Interviewer: The target is a DUF1876 domain-containing protein from Actinomycetes: MEHETRWTVDIDIHEYDDRTRAEARLSTGAGTERTGTGTARKHPHDANVPAIGDELAVARAMADLSHQLIEATAADIEAVTRRPAHLTE

The starting nanobody is: DVQLVESGGGLVQPGGSLRLSCAASGFTFSLYTMGWFRQAPGKEREFIGAINWIDGNTYYAISERGRFTISRDNSKNTLYLQMNSLRPEDTAVYYCAASDYYFFGYFSPSDYDYWGQGTLVTVSS

The predicted pose of the binder on its target:
């Protein structure tokens, strides 16, 4: 029998006059939540193309979330591999 | 947390060369325009140059023409500043910075959102 687990990522985008902020919230079903964030600034002289801000902010938020998962994985592996390899007598 | 840590500063003789490094963590380095600034005692932070995240093009302050080279290694999350033909006037604290801007970081400190603590470069006999 296969074992299956579902995680969800909700992305909220907030557009301001000079920047876009995105939050990517991961829910793992075990009650763990992680949030990646990203910001994209529009310079006053740049063209106003909201899609660019949304895309970049979301990309940065998702990259941040991915980085957090990698850090968590490294920490969990370290905790396992550092435990004494000891058989009880 | 976004962290930028400069290193490689020190004492160097006039005419010498020095390579500064900026180690980045807590963000996806390849998605950001990076810049170098410096601040001499009693002066405002001065733009040295920047490297664009999209195409890797570099832009330099006119005063630094030909002496300094900015590069980045995205696989090591590191920004570099190669400084040649150093002069006593180059004595300053050197800062790396990252910008949230879409296209191009501008030459003003206000255009950069994240800053390192700086590394001191002293050019003296």
């Amino acid at each position: 029998m296969e074992h299956e687990t579902r995680w969800t990522v909700d992305i909220d985008i907030h557009e301001y006059d000079d920047r876009t902020r995105a939050e990517a919230r991961l829910s793992t079903g075990a009650g763990t939540e992680r949030t990646g964030t990203g910001t994209a600034r529009k310079h006053p002289h740049d063209a106003n193309v909201p899609a660019i801000g949304d895309e970049l902010a979301v990309a940065r938020a998702m990259a941040d979330l991915s980085h957090q998962l990698i850090e968590a994985t490294a920490a969990d592996i370290e905790a396992v591999t550092r435990r004494p390899a000891h058989l009880t007598e | 947390d976004v962290q930028l840590v400069e290193s490689g500063g020190g004492l160097v003789q006039p005419g010498g060369s020095l390579r500064l490094s900026c180690a980045a963590s807590g963000f996806t380095f390849s998605l950001y325009t990076m810049g170098w600034f410096r601040q001499a005692p009693g002066k405002e932070r001065e733009f040295i140059g920047a490297i664009n995240w999209i195409d890797g093009n570099t832009y330099y302050a006119i005063s630094e023409r030909g002496r300094f080279t900015i590069s980045r290694d995205n696989s090591k999350n590191t920004l570099y500043l190669q400084m040649n033909s150093l002069r006593p006037e180059d004595t300053a604290v050197y800062y790396c910075a990252a910008s949230d801007y879409y296209f191009f970081g501008y030459f003003s400190p206000s255009d950069y959102d994240y800053w390192g603590q700086g590394t001191l470069v002293t050019v003296s006999s």

All structures and mutation effects here are computed predictions, not measurements.

Is the Y101R, Y102P variant of the binder worth pursuing?

Designer: No, it is predicted to bind far worse. In the binder's CDR3 loop, Y101 lies against target R41, K42 and H43, while Y102 makes a backbone-to-backbone hydrogen bond with R41. Proline has no amide hydrogen and could disrupt that pairing, but the variant has no reliable pose, and neither mutation is tested alone here. The starting design remains the incumbent.

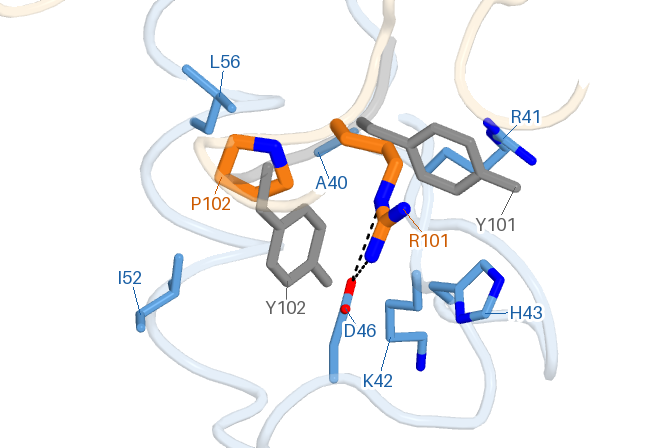
Y101R and Y102P near target R41, K42 and H43, with old side chains gray, new ones orange and target residues blue. Here and below, any dashes link polar atoms that lie close in one sampled model; the description keeps to bonds found in a majority of the models.

Interviewer: Say we engineer in Y101T and D113E. Gain, loss, or no real change?

Designer: No real change in predicted binding, so neither is kept. T101 still touches target R41 and H43 but lacks tyrosine's hydrogen bond, and E113 loses aspartate's salt bridge to R41. Binder D100 forms its own salt bridge with that arginine, which may compensate.

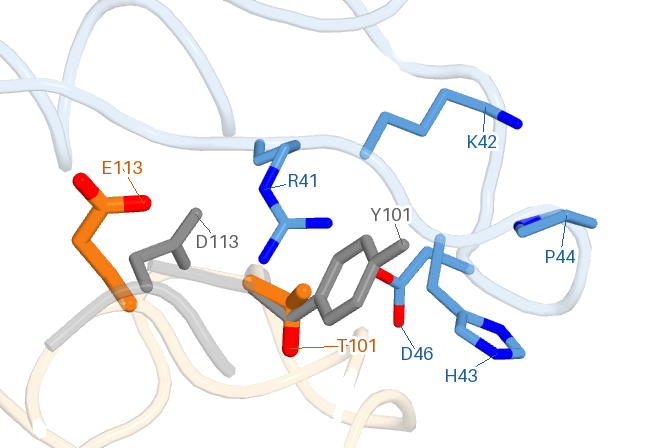
Y101T and D113E beside target R41, K42 and H43.

Interviewer: If the binder carries Y101R alone, does binding get stronger?

Designer: Yes, it is predicted to strengthen, and this becomes the incumbent. R101 rests against target R41 and H43, exchanging tyrosine's hydrogen bond to R41 for one to the backbone of target K42. That bond may outweigh the cost of bringing two positive arginines together.

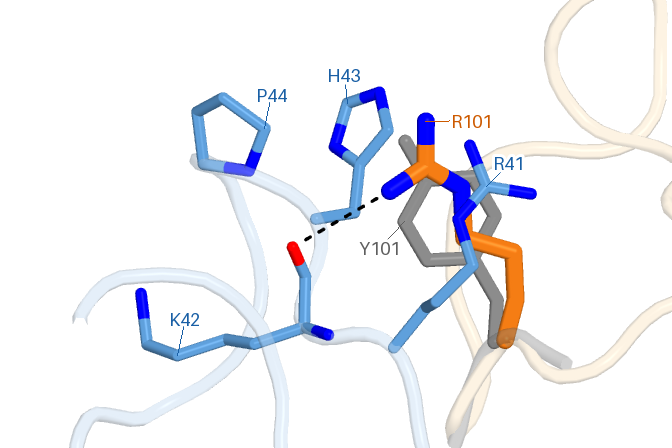
Y101R with target R41, K42, H43 and P44.

Interviewer: With Y102I and D111A, does the binder become less sticky?

Designer: Yes, less sticky in the prediction, so both are dropped. In the incumbent, Y102 nestles among target A40, R41, K42, D46, I52 and G53, and the backbone of binder D111 hydrogen-bonds to R41. The variant's placement is too uncertain to show which contacts survive or which mutation is responsible.

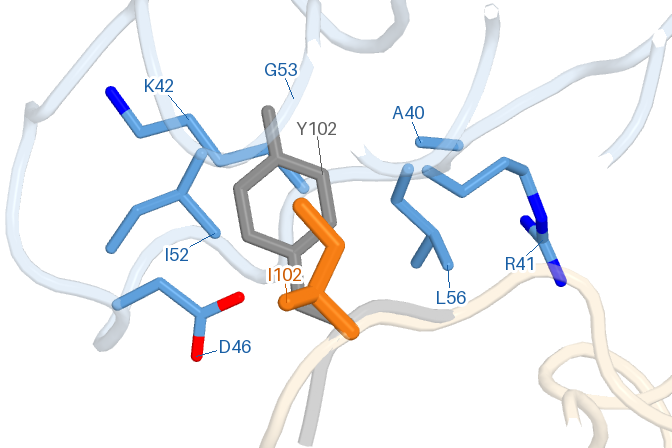
Y102I among target A40, R41, K42, I52 and L56.

Interviewer: Is the D100E, F103Y variant worth pursuing?

Designer: Yes, it is predicted to bind better, and both mutations carry forward. Like the aspartate, E100 touches target T39 and R41 and uses its backbone to hydrogen-bond with target R41 and R60. Either ring at 103 only grazes target D46. The acid is longer and the ring gains a hydroxyl, but the contacts don't explain the improvement.

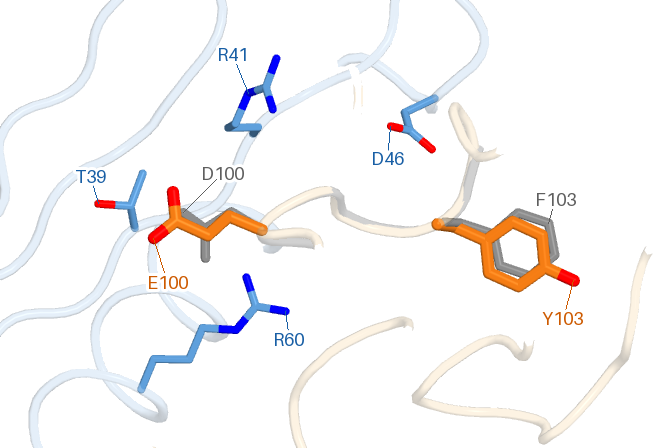
D100E and F103Y with target T39, R41, D46 and R60.

Interviewer: Say we introduce R101Y and Y103G. Gain, loss, or no real change?

Designer: A large predicted loss, so the incumbent stands. Y101 bonds to target R41 again in place of the K42 backbone, and binder F104 loses touch with target H43 and H45, although binder Y106 gains contacts nearby. Undoing the arginine probably costs something, and glycine may loosen the loop, but their shares can't be separated.

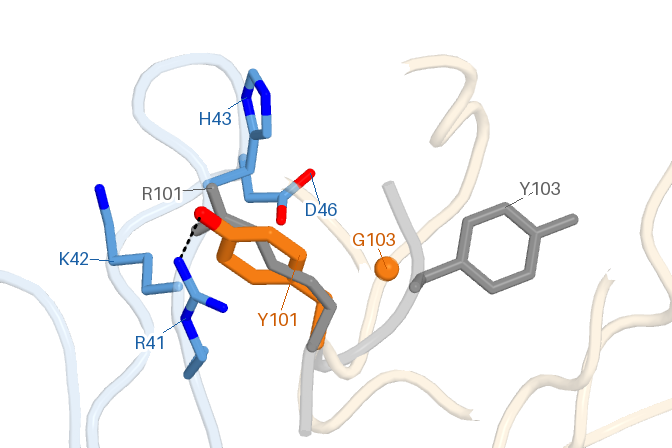
R101Y and Y103G near target R41, K42, H43 and D46.

Interviewer: If the binder carries Y102K, does binding get stronger?

Designer: No, it is predicted to weaken sharply, and Y102 stays. No dependable pose emerges. The tyrosine ring lies against target A40, I52 and G53, among others, and a flexible, charged lysine probably suits that partly nonpolar patch poorly, especially beside the positive target residues R41 and K42.

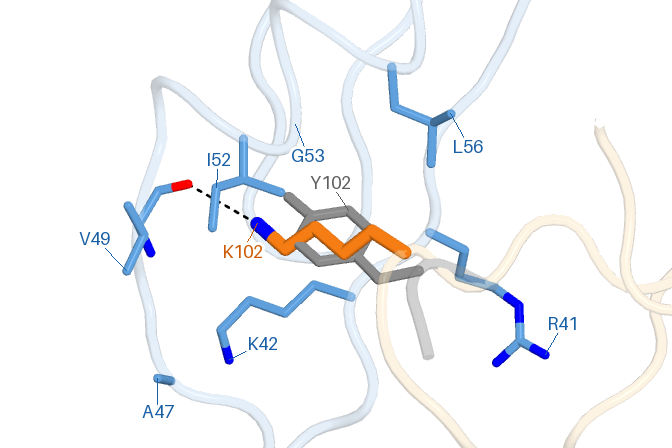
Y102K among target R41, K42, I52, G53 and L56.

Interviewer: With W53L and E100K, does the binder become less sticky?

Designer: Yes, predicted binding falls, and neither is kept. In CDR2, L53 touches target L56 as tryptophan does, and K100 retains glutamate's contacts, so no lost partner explains it. Leucine offers less nonpolar surface, and lysine puts positive charge near target R41 and R60; either could contribute.

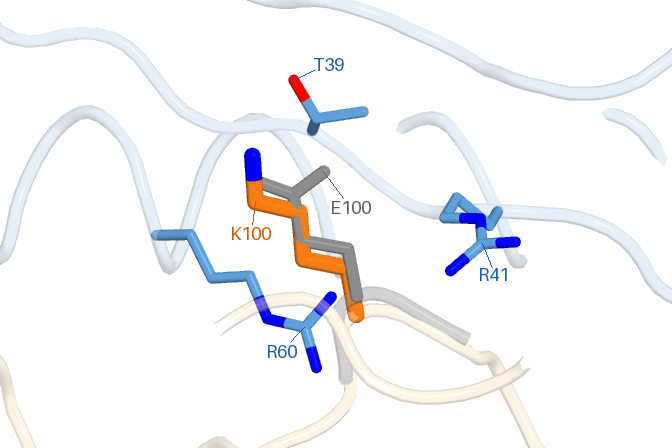
E100K beside target T39, R41 and R60.

Interviewer: Is Y102F worth pursuing for binding?

Designer: No, it is expected to bind worse, so the incumbent holds. Phenylalanine keeps the same neighbours and the backbone pairing with target R41. Only the hydroxyl is missing, which suggests it helps when this residue is aromatic, though these contacts don't show how.

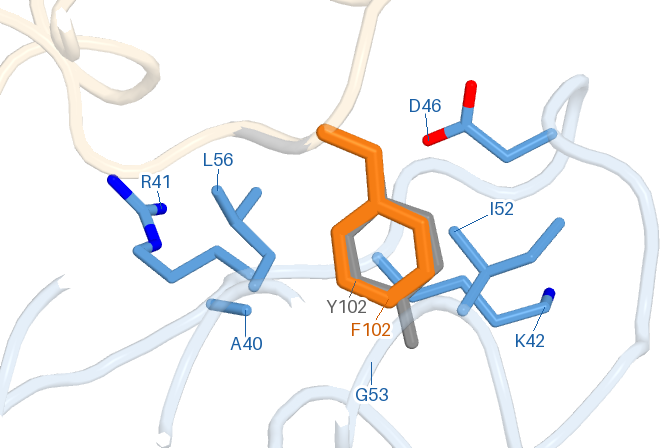
Y102F among target R41, K42, D46, I52 and G53.

Interviewer: Say we engineer in T28D and D113K. Gain, loss, or no real change?

Designer: A large computed loss, and both are discarded. In the incumbent, T28 in CDR1 just brushes target A63, while D113 forms a salt bridge with target R41. Lysine there could turn attraction into repulsion, but the variant can't be placed reliably, and T28D may also matter.

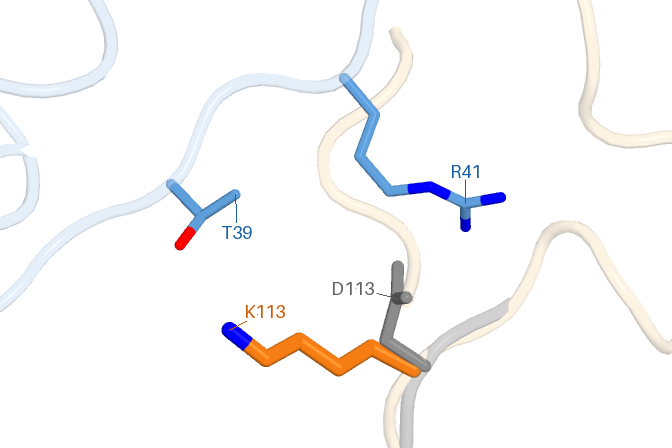
D113K near target T39 and R41, with the variant laid onto the incumbent's pose.

Interviewer: If the binder carries Y102I and F107D, does binding get stronger?

Designer: Yes, modelled binding strengthens, and the pair joins the incumbent. I102 keeps the backbone pairing with target R41 and the packing against A40, R41 and K42. It gives up target D46, I52 and G53 but reaches L56, a natural partner for a branched nonpolar side chain. Neither residue at 107 contacts the target consistently. Since Y102I fares worse alongside D111A in an earlier background, context seems to matter, and neither mutation can take sole credit.

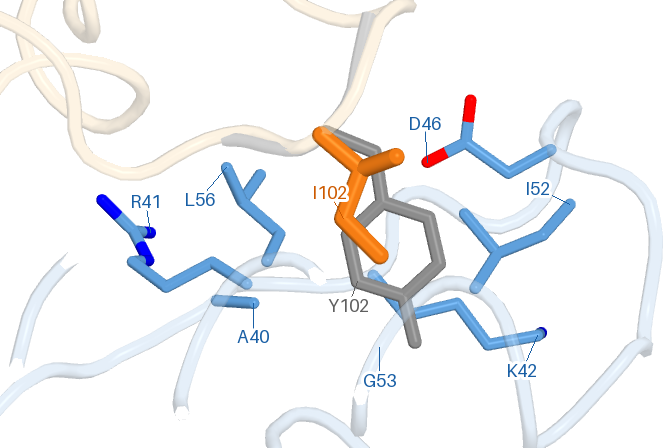
Y102I with target A40, R41, K42, I52 and L56.

Interviewer: With R101L, does the binder become less sticky?

Designer: Yes, less sticky by prediction, so R101 stays. Leucine lies against target R41, K42 and H43, but its side chain cannot hydrogen-bond to the K42 backbone. Removing the like charge beside R41 brings no net benefit, which supports the idea that arginine's long polar reach is useful here.

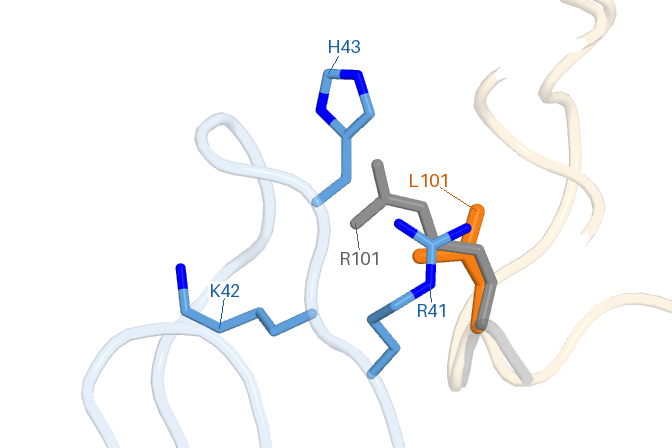
R101L beside target R41, K42 and H43.

Interviewer: Is the E100R variant worth pursuing?

Designer: No, its predicted binding is far worse, and E100 stays. Glutamate sits against target T39 and R41, with its backbone bonded to target R41 and R60; the arginine variant has no trustworthy pose. Repulsion from those two arginines is plausible and fits the decline in the round containing E100K.

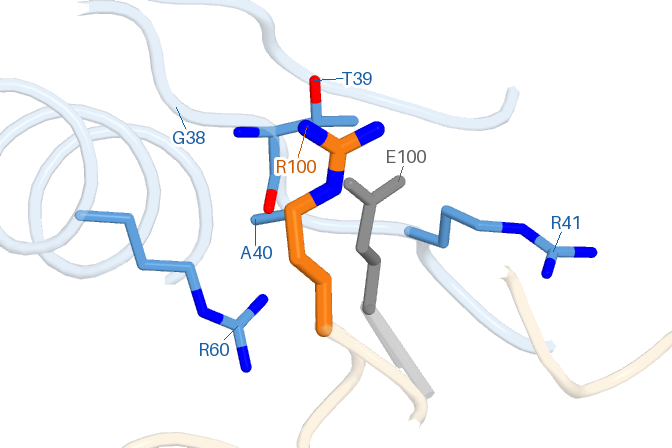
E100R near target T39, R41 and R60, with the variant overlaid on the incumbent's pose.

Interviewer: Say we introduce Y32I. Gain, loss, or no real change?

Designer: A large predicted loss, so Y32 remains. Both residues at this CDR1 position touch target R60, but a flat ring may support arginine better than a short, branched chain. The effect also reaches CDR3: binder R101 loses its contact with target R41 and its bond to the K42 backbone, forming a salt bridge with target D46 instead. Y32 may therefore help position the wider interface.

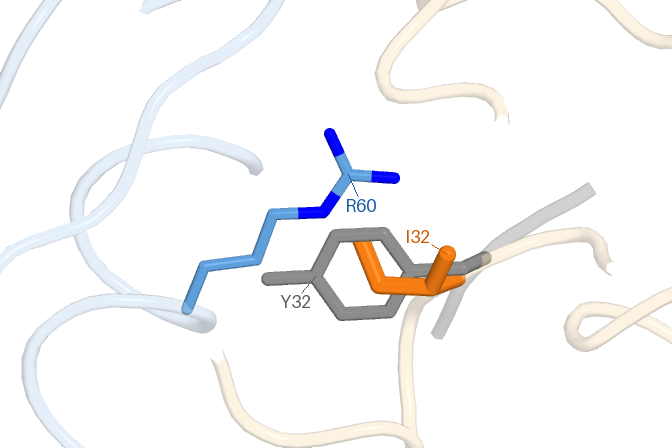
Y32I beside target R60.

Interviewer: If the binder carries Y32E and R101Y, does binding get stronger?

Designer: No, it is expected to weaken greatly, and neither is adopted. The pair removes the ring against target R60 and the arginine that bonds to target K42's backbone. Glutamate might seem a good partner for R60, but the pose is too uncertain to show any salt bridge.

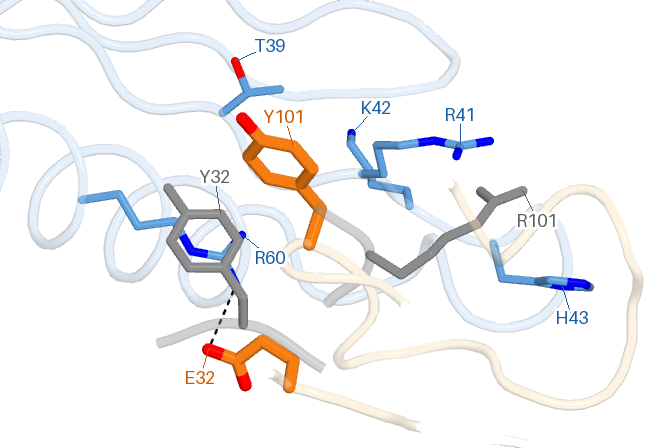
Y32E and R101Y with target R41, K42, H43 and R60.

Interviewer: With L31E and R101Y, does the binder become less sticky?

Designer: Yes, far less sticky in the prediction, so the incumbent stands. E31 keeps its backbone hydrogen bond to target R60 but loses leucine's packing there. Y101 again bonds to target R41 instead of the K42 backbone, and binder D111 loses its bond to R41. Both mutations may contribute, and the new acid forms no salt bridge with R60.

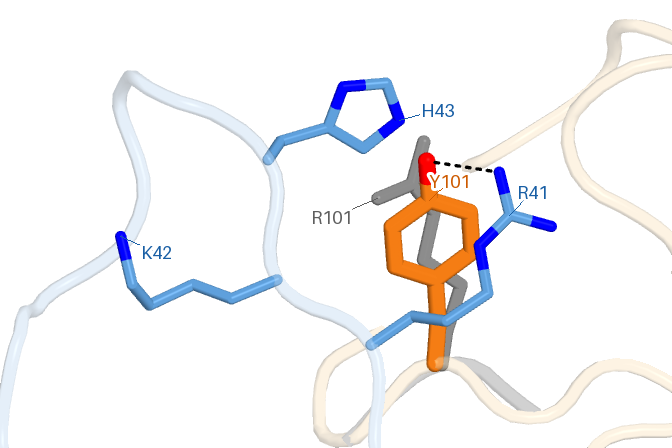
R101Y beside target R41, K42 and H43.

Interviewer: Is the E100D, I102Y variant worth pursuing?

Designer: No, it is predicted to bind worse, and both reversions are dropped. D100 makes the same contacts as glutamate. Y102 regains target D46, I52 and G53 and hydrogen-bonds to the G53 backbone, but leaves target L56. Losing L56 or shortening the acid could be responsible; a wider set of contacts doesn't guarantee a better prediction.

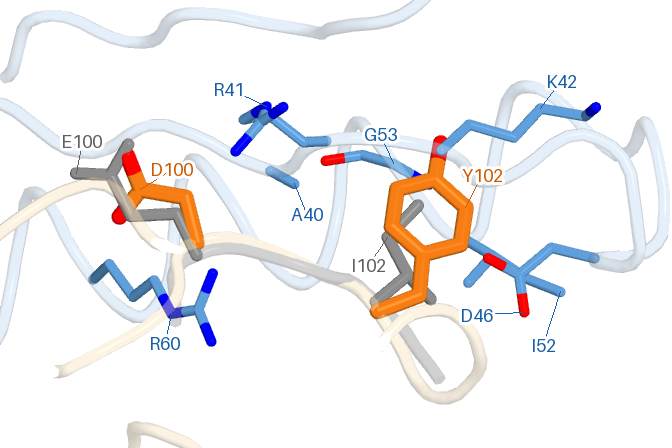
E100D and I102Y with target R41, D46, I52, G53 and R60.

Interviewer: Which design comes out best overall?

Designer: The incumbent carrying D100E, Y101R, Y102I, F103Y and F107D. It is predicted to bind far better than the start, with a confidently modelled interface. Its sequence is: DVQLVESGGGLVQPGGSLRLSCAASGFTFSLYTMGWFRQAPGKEREFIGAINWIDGNTYYAISERGRFTISRDNSKNTLYLQMNSLRPEDTAVYYCAASERIYFGYDSPSDYDYWGQGTLVTVSS

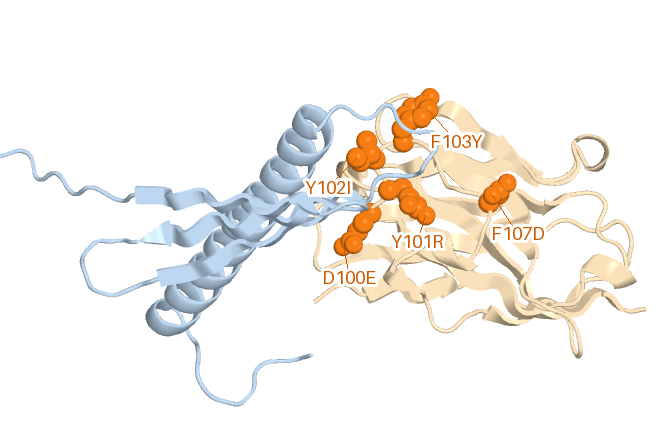
The whole final complex, with the target pale blue, the binder pale orange and side chains that differ from the start as orange spheres.

Interviewer: What does this target want from a binder?

Designer: The predictions favor a CDR3 whose backbone pairs with target R41 at binder positions 100 and 102. They favor an acid at 100, arginine at 101 reaching the target's K42 backbone, and a largely nonpolar side chain at 102. There, tyrosine beats phenylalanine, while the best design has isoleucine together with D107. That design also sets binder F104 against target H43, H45 and D46, and surrounds target R41 with binder D113's salt bridge and backbone bonds from S110 and D111.

Outside CDR3, the predictions favor tyrosine at 32 against target R60. Binder L31 against R60 and W53 against target L56 also look worth keeping, though each is changed only in a pair.

They disfavor positive charge at 100 or 102 and replacing R101 with leucine or tyrosine. With less certainty, because the evidence comes from paired mutations, they also disfavor lysine at 113, proline at 102, glycine at 103, and trading the packing at 31 or 32 for an acid.